Editing a minibinder against YtxJ

The starting design was a helical minibinder of 65 residues, modelled against the bacillithiol system redox-active protein YtxJ from Bacteroidota. It sat mainly on its third helix, with its second helix at the edge of the site.

Target: MKDWTSLNQISQIDDIKAVQGYSLIFKHSTRCSISMMAKRTFERYWDVIPDRVSLYFLDLINHRDISAYIAETFHVHHESPQILLIKDGECILDASHGDISADEVAEVINA

Starting design: MSEEEIEEILEKLLEKLEEARDPKTFEALKSIMLYLLRENGGSSVPRFFRRLFKIRREFRRRVAQ

The two are predicted to dock like this:
Amino acid sequence: MKDWTSLNQISQIDDIKAVQGYSLIFKHSTRCSISMMAKRTFERYWDVIPDRVSLYFLDLINHRDISAYIAETFHVHHESPQILLIKDGECILDASHGDISADEVAEVINA
Amino acid sequence: MSEEEIEEILEKLLEKLEEARDPKTFEALKSIMLYLLRENGGSSVPRFFRRLFKIRREFRRRVAQ
Repeated sequence: MKDWTSLNQISQIDDIKAVQGYSLIFKHSTRCSISMMAKRTFERYWDVIPDRVSLYFLDLINHRDISAYIAETFHVHHESPQILLIKDGECILDASHGDISADEVAEVINA
Repeated sequence: MSEEEIEEILEKLLEKLEEARDPKTFEALKSIMLYLLRENGGSSVPRFFRRLFKIRREFRRRVAQ
């Protein structure tokens, strides 16, 4: 059963940067219906993503500092909503808005 | 091959991918690029992965029109 780990501390980003393996970061706005729909659509189809992928979500309303640190750490311009797929501390896929797709994440992992 | 030489090849492949208009050509070039990205571990590889998939989304949008 997949579940999100909430990003609520800067140090969690440092931990993600240091980990060997896959992490997915979902930046979303909890007060934006488009962002919430993107998250629900992603969740509907996310079974295709291997269980070894660590899943994190970031509430942009309450954590603008963490959002800025993610963009700096992984060198990916901030968008909302946005996903970043991190492999061995480096971002290998980013997608925003209507481009967000669980199928694409799975494809990149298997590529 | 040196990391610099591999990066030059990857840049040329991305250029060809942006120019491709038919799906067979696109998929062939994509396969070559993915092979090189998986076989080479330079520090630029993640950036090339991101660029490849952005171009693939653009291609799919063009062919869907």

Nothing here was measured, and all structures and outcomes are predictions.

On helix 3, the binder's P46, F49 and R50 lay along the target's E90 to D94 strand, while F53 rested between that strand and the target helix carrying E104, E107 and V108. The binder's R50, K54, R56, R57 and R61 formed salt bridges with the target's D94, D99, E104 and E107. From helix 2, K30 paired with the target's E107, and L34 and R38 lay against its A111. Each variant below was compared with the working design, meaning the best one up to that point.

The K24->V variant, edited in helix 2, showed essentially unchanged predicted binding. Neither side chain held a steady contact with the target. The binder's F49 picked up packing against the target's V108, but the edit was not kept.

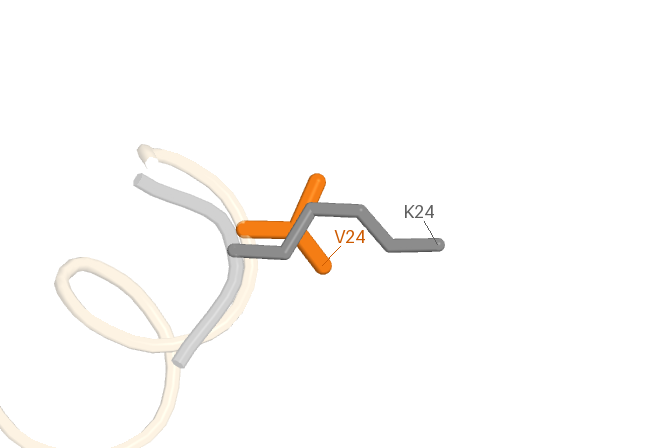
K24->V, with no target residue near enough to draw; close-ups show the old side chain in gray, the new in orange and target residues in blue. Throughout, dashed lines are the polar contacts of just the one model drawn; the description keeps to bonds found in a majority of the models.

With F53->W in helix 3, predicted binding got far better. Phenylalanine had packed against the target's L93, E104, E107 and V108. Tryptophan gave up E104 and reached A111, and the binder's R50 gained a hydrogen bond to the target's H75 backbone. The larger ring probably covered this mostly nonpolar patch more fully. This became the working design.

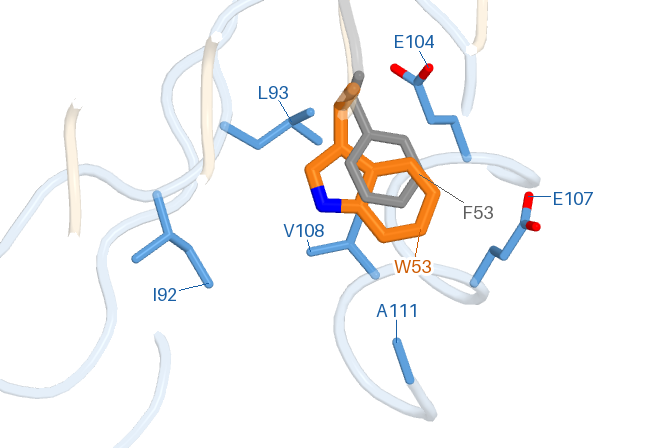
F53->W among the target's L93, E104, E107, V108 and A111.

The K54->H variant, one position along, fell far short of the working design in predicted binding. Lysine had formed a salt bridge with the target's D94, and with histidine no reliable binding position emerged. Histidine is shorter and mostly neutral, so it probably could not maintain that pairing.

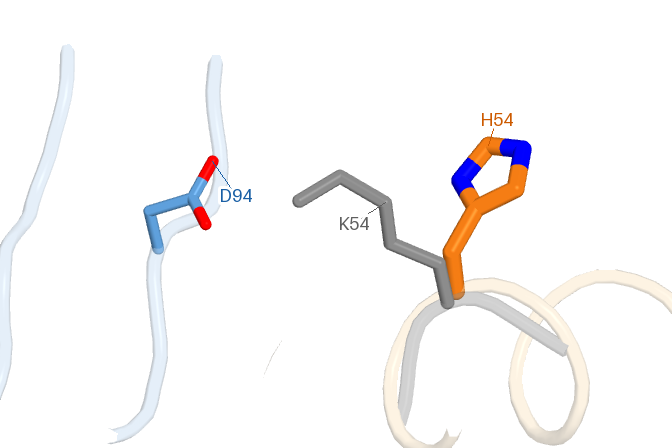
K54->H beside the target's D94, laid onto the earlier pose.

When L34->E was introduced in helix 2, the computed verdict was severe impairment. Leucine had only grazed the target's A111, yet the variant had no dependable placement. So slight a contact explains little, though a charge may be unwelcome in a spot suited to a nonpolar side chain.

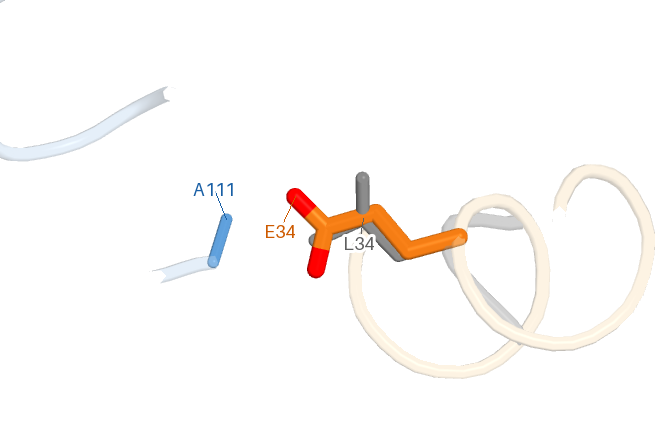
L34->E near the target's A111, laid onto the earlier pose.

In silico, the affinity of the R57->A variant declined steeply. This helix 3 arginine had hydrogen-bonded to the target's D94 backbone, packed against A95, D99 and E104, and formed a salt bridge with E104. The alanine variant could not be placed with confidence, presumably because a methyl group supplies neither the reach nor the charge.

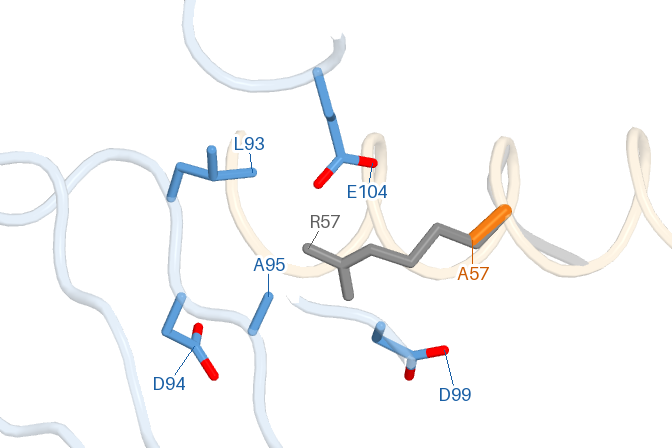
R57->A with the target's D94, A95, D99 and E104, laid onto the earlier pose.

The R61->K variant, near the end of helix 3, showed about the same predicted binding. Lysine preserved the salt bridge with the target's D99, suggesting that either positive side chain could serve. The binder's E58 came close to the like-charged D99, and K30 and W53 lost contact with the target's E107. The working design kept arginine.

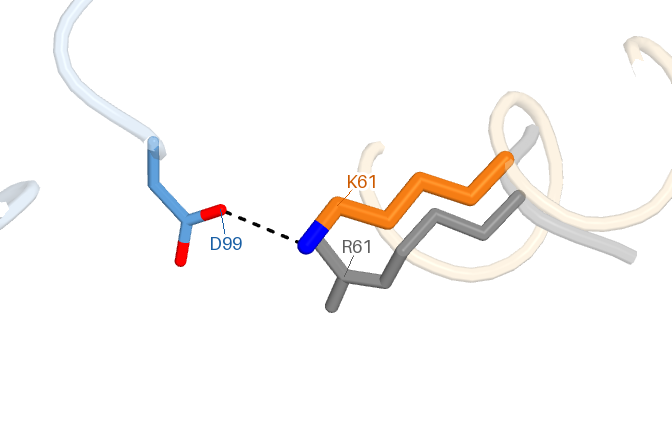
R61->K beside the target's D99.

As for R57->F, modelled binding got far worse, and the complex was left uncertain. Phenylalanine offers bulk, but it cannot donate a hydrogen bond to the target's D94 backbone or pair with E104. Size alone apparently did not replace arginine.

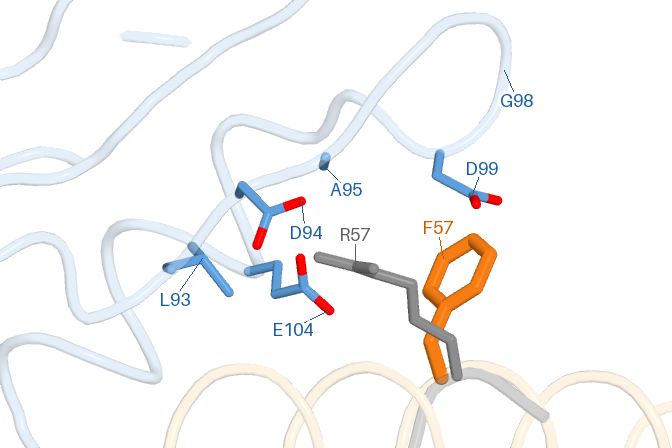
R57->F with the target's D94, A95, D99 and E104, laid onto the earlier pose.

The R61->Q variant underperformed the working design in predicted binding. The salt bridge with the target's D99 dwindled to a glancing contact, and the binder's K30 lost its bridge to E107. Since the lysine variant had also lost the K30 bridge without harm, the missing charge at 61 was the likelier cause.

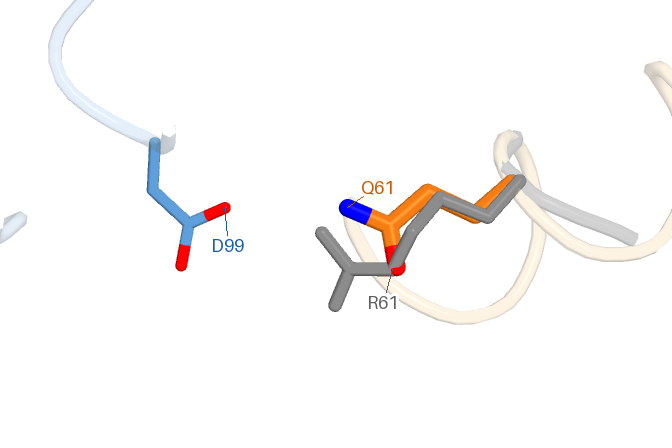
R61->Q beside the target's D99.

Introducing W53->I brought a large predicted impairment. Tryptophan had spanned the target's L93, E107, V108 and A111, whereas isoleucine gave no convincing bound arrangement. Being hydrophobic was apparently not enough, as a small branched side chain covers much less than an aromatic ring.

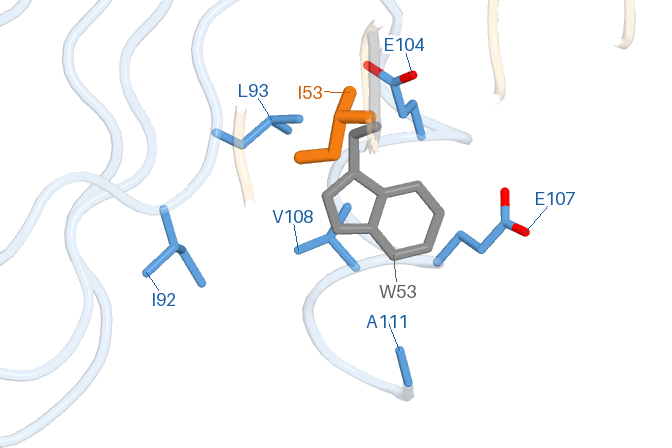
W53->I among the target's L93, E107, V108 and A111, laid onto the earlier pose.

For R56->V in helix 3, computed affinity dropped far below that of the working design. Arginine had formed a salt bridge with the target's E107, and the valine variant found no clear seat. Losing the charge was a plausible cause, though valine is also a poor helix former.

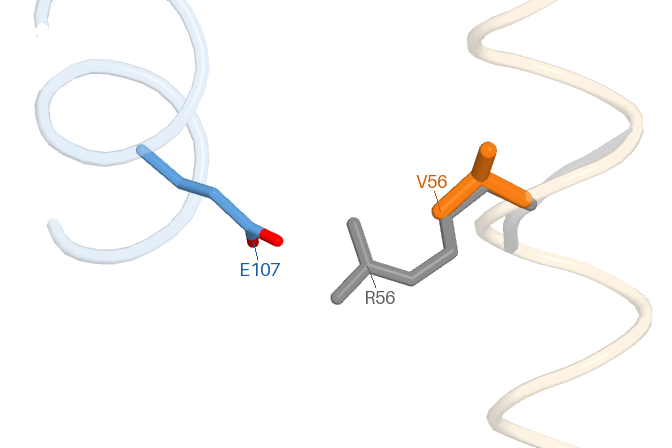
R56->V beside the target's E107, laid onto the earlier pose.

The R57->E variant showed greatly reduced predicted binding, with no trustworthy model of the complex. Glutamate would put a negative charge where arginine had sat between the target's D99 and E104. Repulsion may have contributed, but the two neutral replacements suggested that losing arginine was damaging enough.

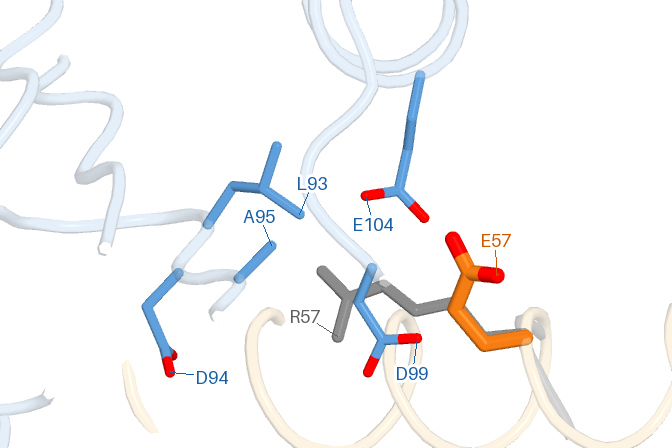
R57->E with the target's D94, D99 and E104, laid onto the earlier pose.

With R38->M in helix 2, predicted binding got much worse. Both side chains only brushed the target's A111, and the binder's K30 lost its bridge to E107. These small differences did not explain the size of the drop.

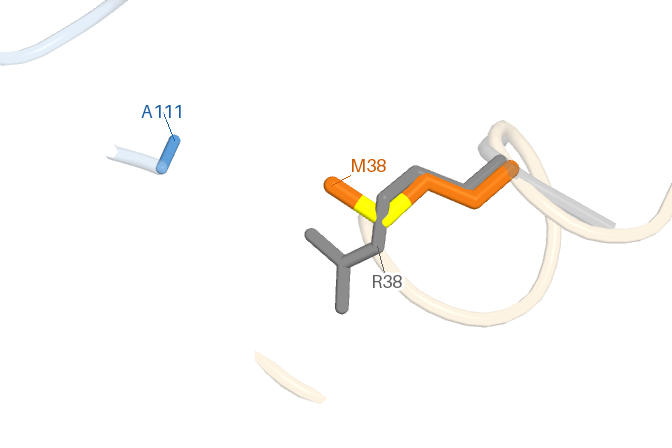
R38->M near the target's A111.

The Y35->R variant, also in helix 2, roughly matched the working design in predicted binding and was not kept. Neither residue made lasting contact with the target. The binder's K30 and W53 again let go of the target's E107, suggesting that those two contacts were dispensable.

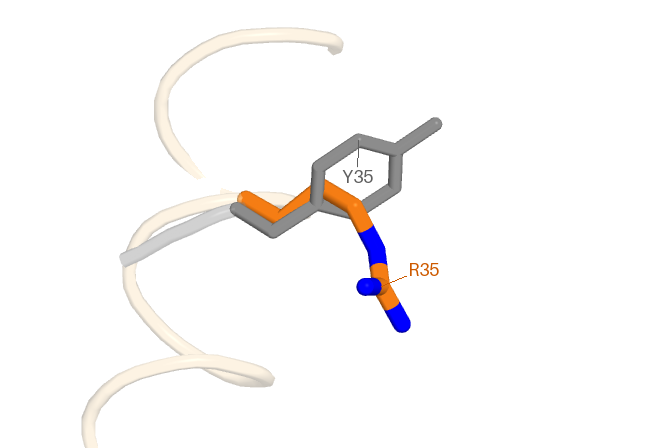
Y35->R, with no target residue near enough to draw.

When R56->A was introduced, the prediction was a heavy loss of binding. The arginine that had paired with the target's E107 was gone, and the binder's position became uncertain. Alanine suits helices well, so the missing salt bridge explained this and the valine result better than helix strain did.

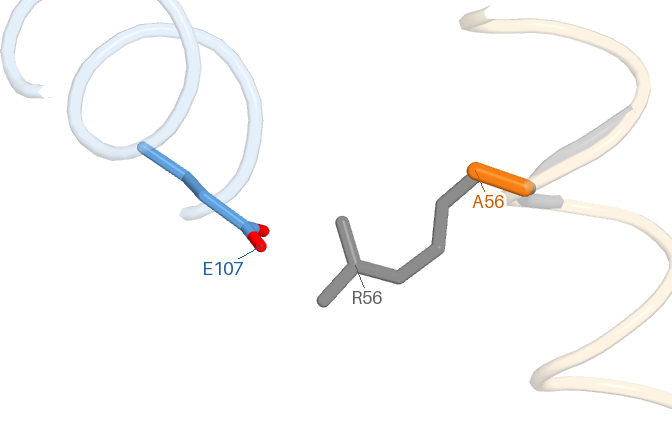
R56->A beside the target's E107, laid onto the earlier pose.

In silico, the affinity of the R50->M variant declined. This helix 3 arginine had packed against the target's V76 and C91 through D94, hydrogen-bonded to the H75 and C91 backbones, and formed a salt bridge with D94. Methionine retained packing on C91, I92 and D94 and had a backbone-to-backbone hydrogen bond with I92. The binder's R47 took over the bond to H75, while K30 lost the target's E107. Methionine seemed to mimic arginine's nonpolar stem, with its charged tip only partly compensated.

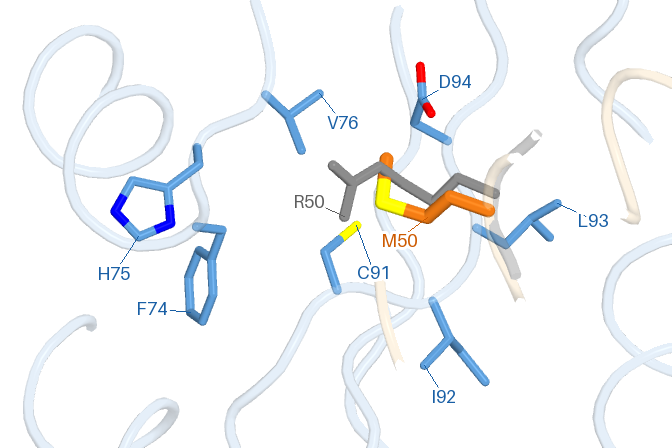
R50->M with the target's H75, V76 and C91 through D94.

The R56->E variant showed far weaker predicted binding and could not be reliably positioned. It replaced the partner of the target's E107 with a like charge. Together with valine and alanine, this pointed to a need for a long, positive side chain.

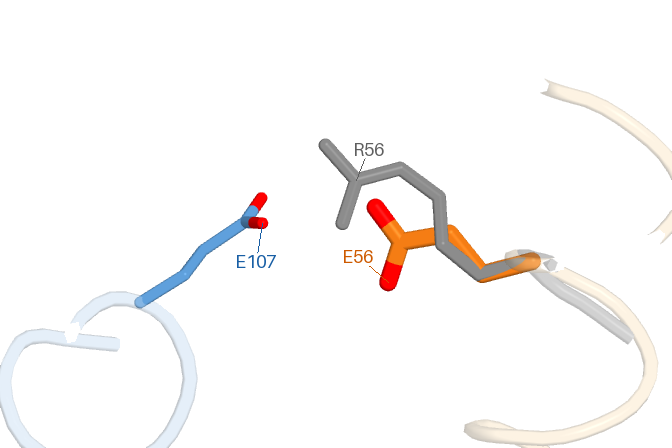
R56->E beside the target's E107, laid onto the earlier pose.

Turning to W53->R, modelled binding got far worse, and no credible pose remained. Although the target's E104 and E107 lay nearby, arginine would bring a charge onto L93, V108 and A111, where tryptophan had packed. This spot appeared to want a broad ring, despite its acidic surroundings.

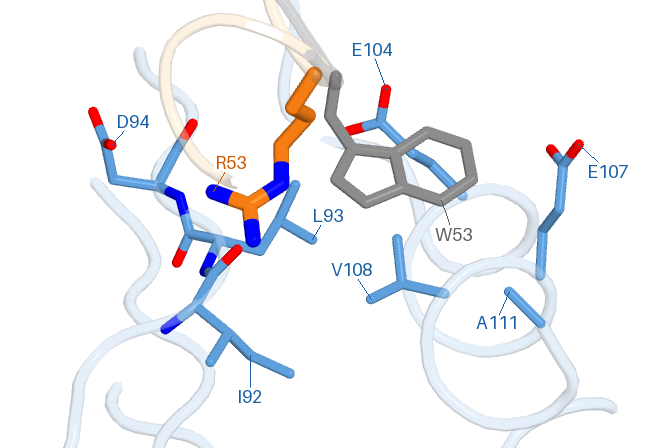
W53->R among the target's L93, E104, E107, V108 and A111, laid onto the earlier pose.

The K54->I variant trailed the working design by a wide margin in predicted binding, with its placement unresolved. Isoleucine cannot form lysine's salt bridge with the target's D94. As with histidine, the loss of a long, charged side chain was the likely reason.

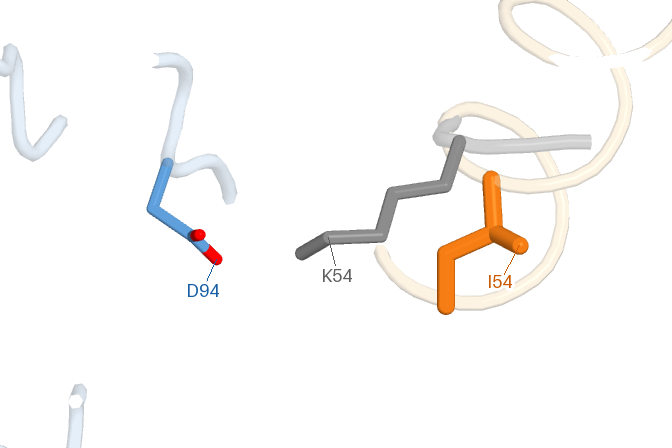
K54->I beside the target's D94.

When L34->I was introduced, the computed verdict was improvement. Isoleucine, like leucine, made only slight contact with the target's A111. The binder's R38 gained a hydrogen bond to the A111 backbone, while K30 and W53 lost the target's E107. Unlike glutamate, isoleucine kept the position nonpolar, and its shape may have helped R38 settle. The edit was carried forward.

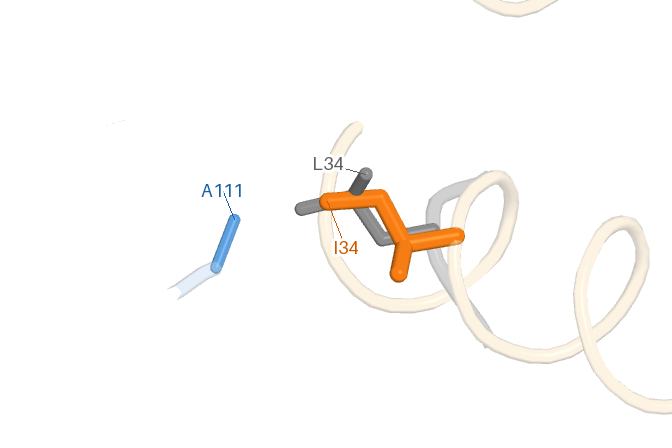
L34->I near the target's A111.

The best design overall was therefore F53->W/L34->I, with a confidently modelled interface and predicted binding far better than the start. In it, the binder's R57 formed salt bridges with both D99 and E104 of the target, and R60 joined R56 in pairing with E107.

Final design: MSEEEIEEILEKLLEKLEEARDPKTFEALKSIMIYLLRENGGSSVPRFFRRLWKIRREFRRRVAQ

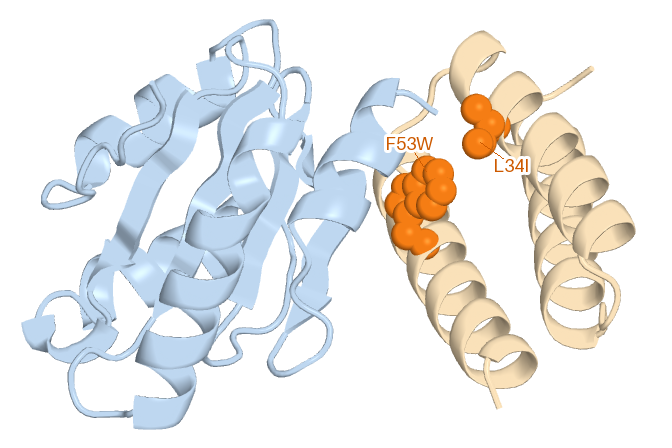
The final complex, with the target pale blue, the binder pale orange and the side chains that differ from the start as orange spheres.

For this target, the predictions favor a helix with a large aromatic side chain surrounded by positive charges. At binder position 53, tryptophan did best over the target's L93, V108 and A111. The favored charges were the binder's R50 and K54 at the target's D94, R56 at E107, R57 at D99 and E104, and either arginine or lysine at 61 for D99. R50 and R57 also hydrogen-bonded to the target's backbone, a job arginine suits well. The binder's P46 and F49 packed along the target's strand but were never varied. In helix 2, the predictions favor isoleucine at 34 and arginine at 38, near the target's A111, while 24 and 35 each tolerated the one edit tried.

The predictions argue against a small or charged side chain at 53, glutamate at 34, and giving up the positive charge at 38, 50, 54, 56, 57 or 61.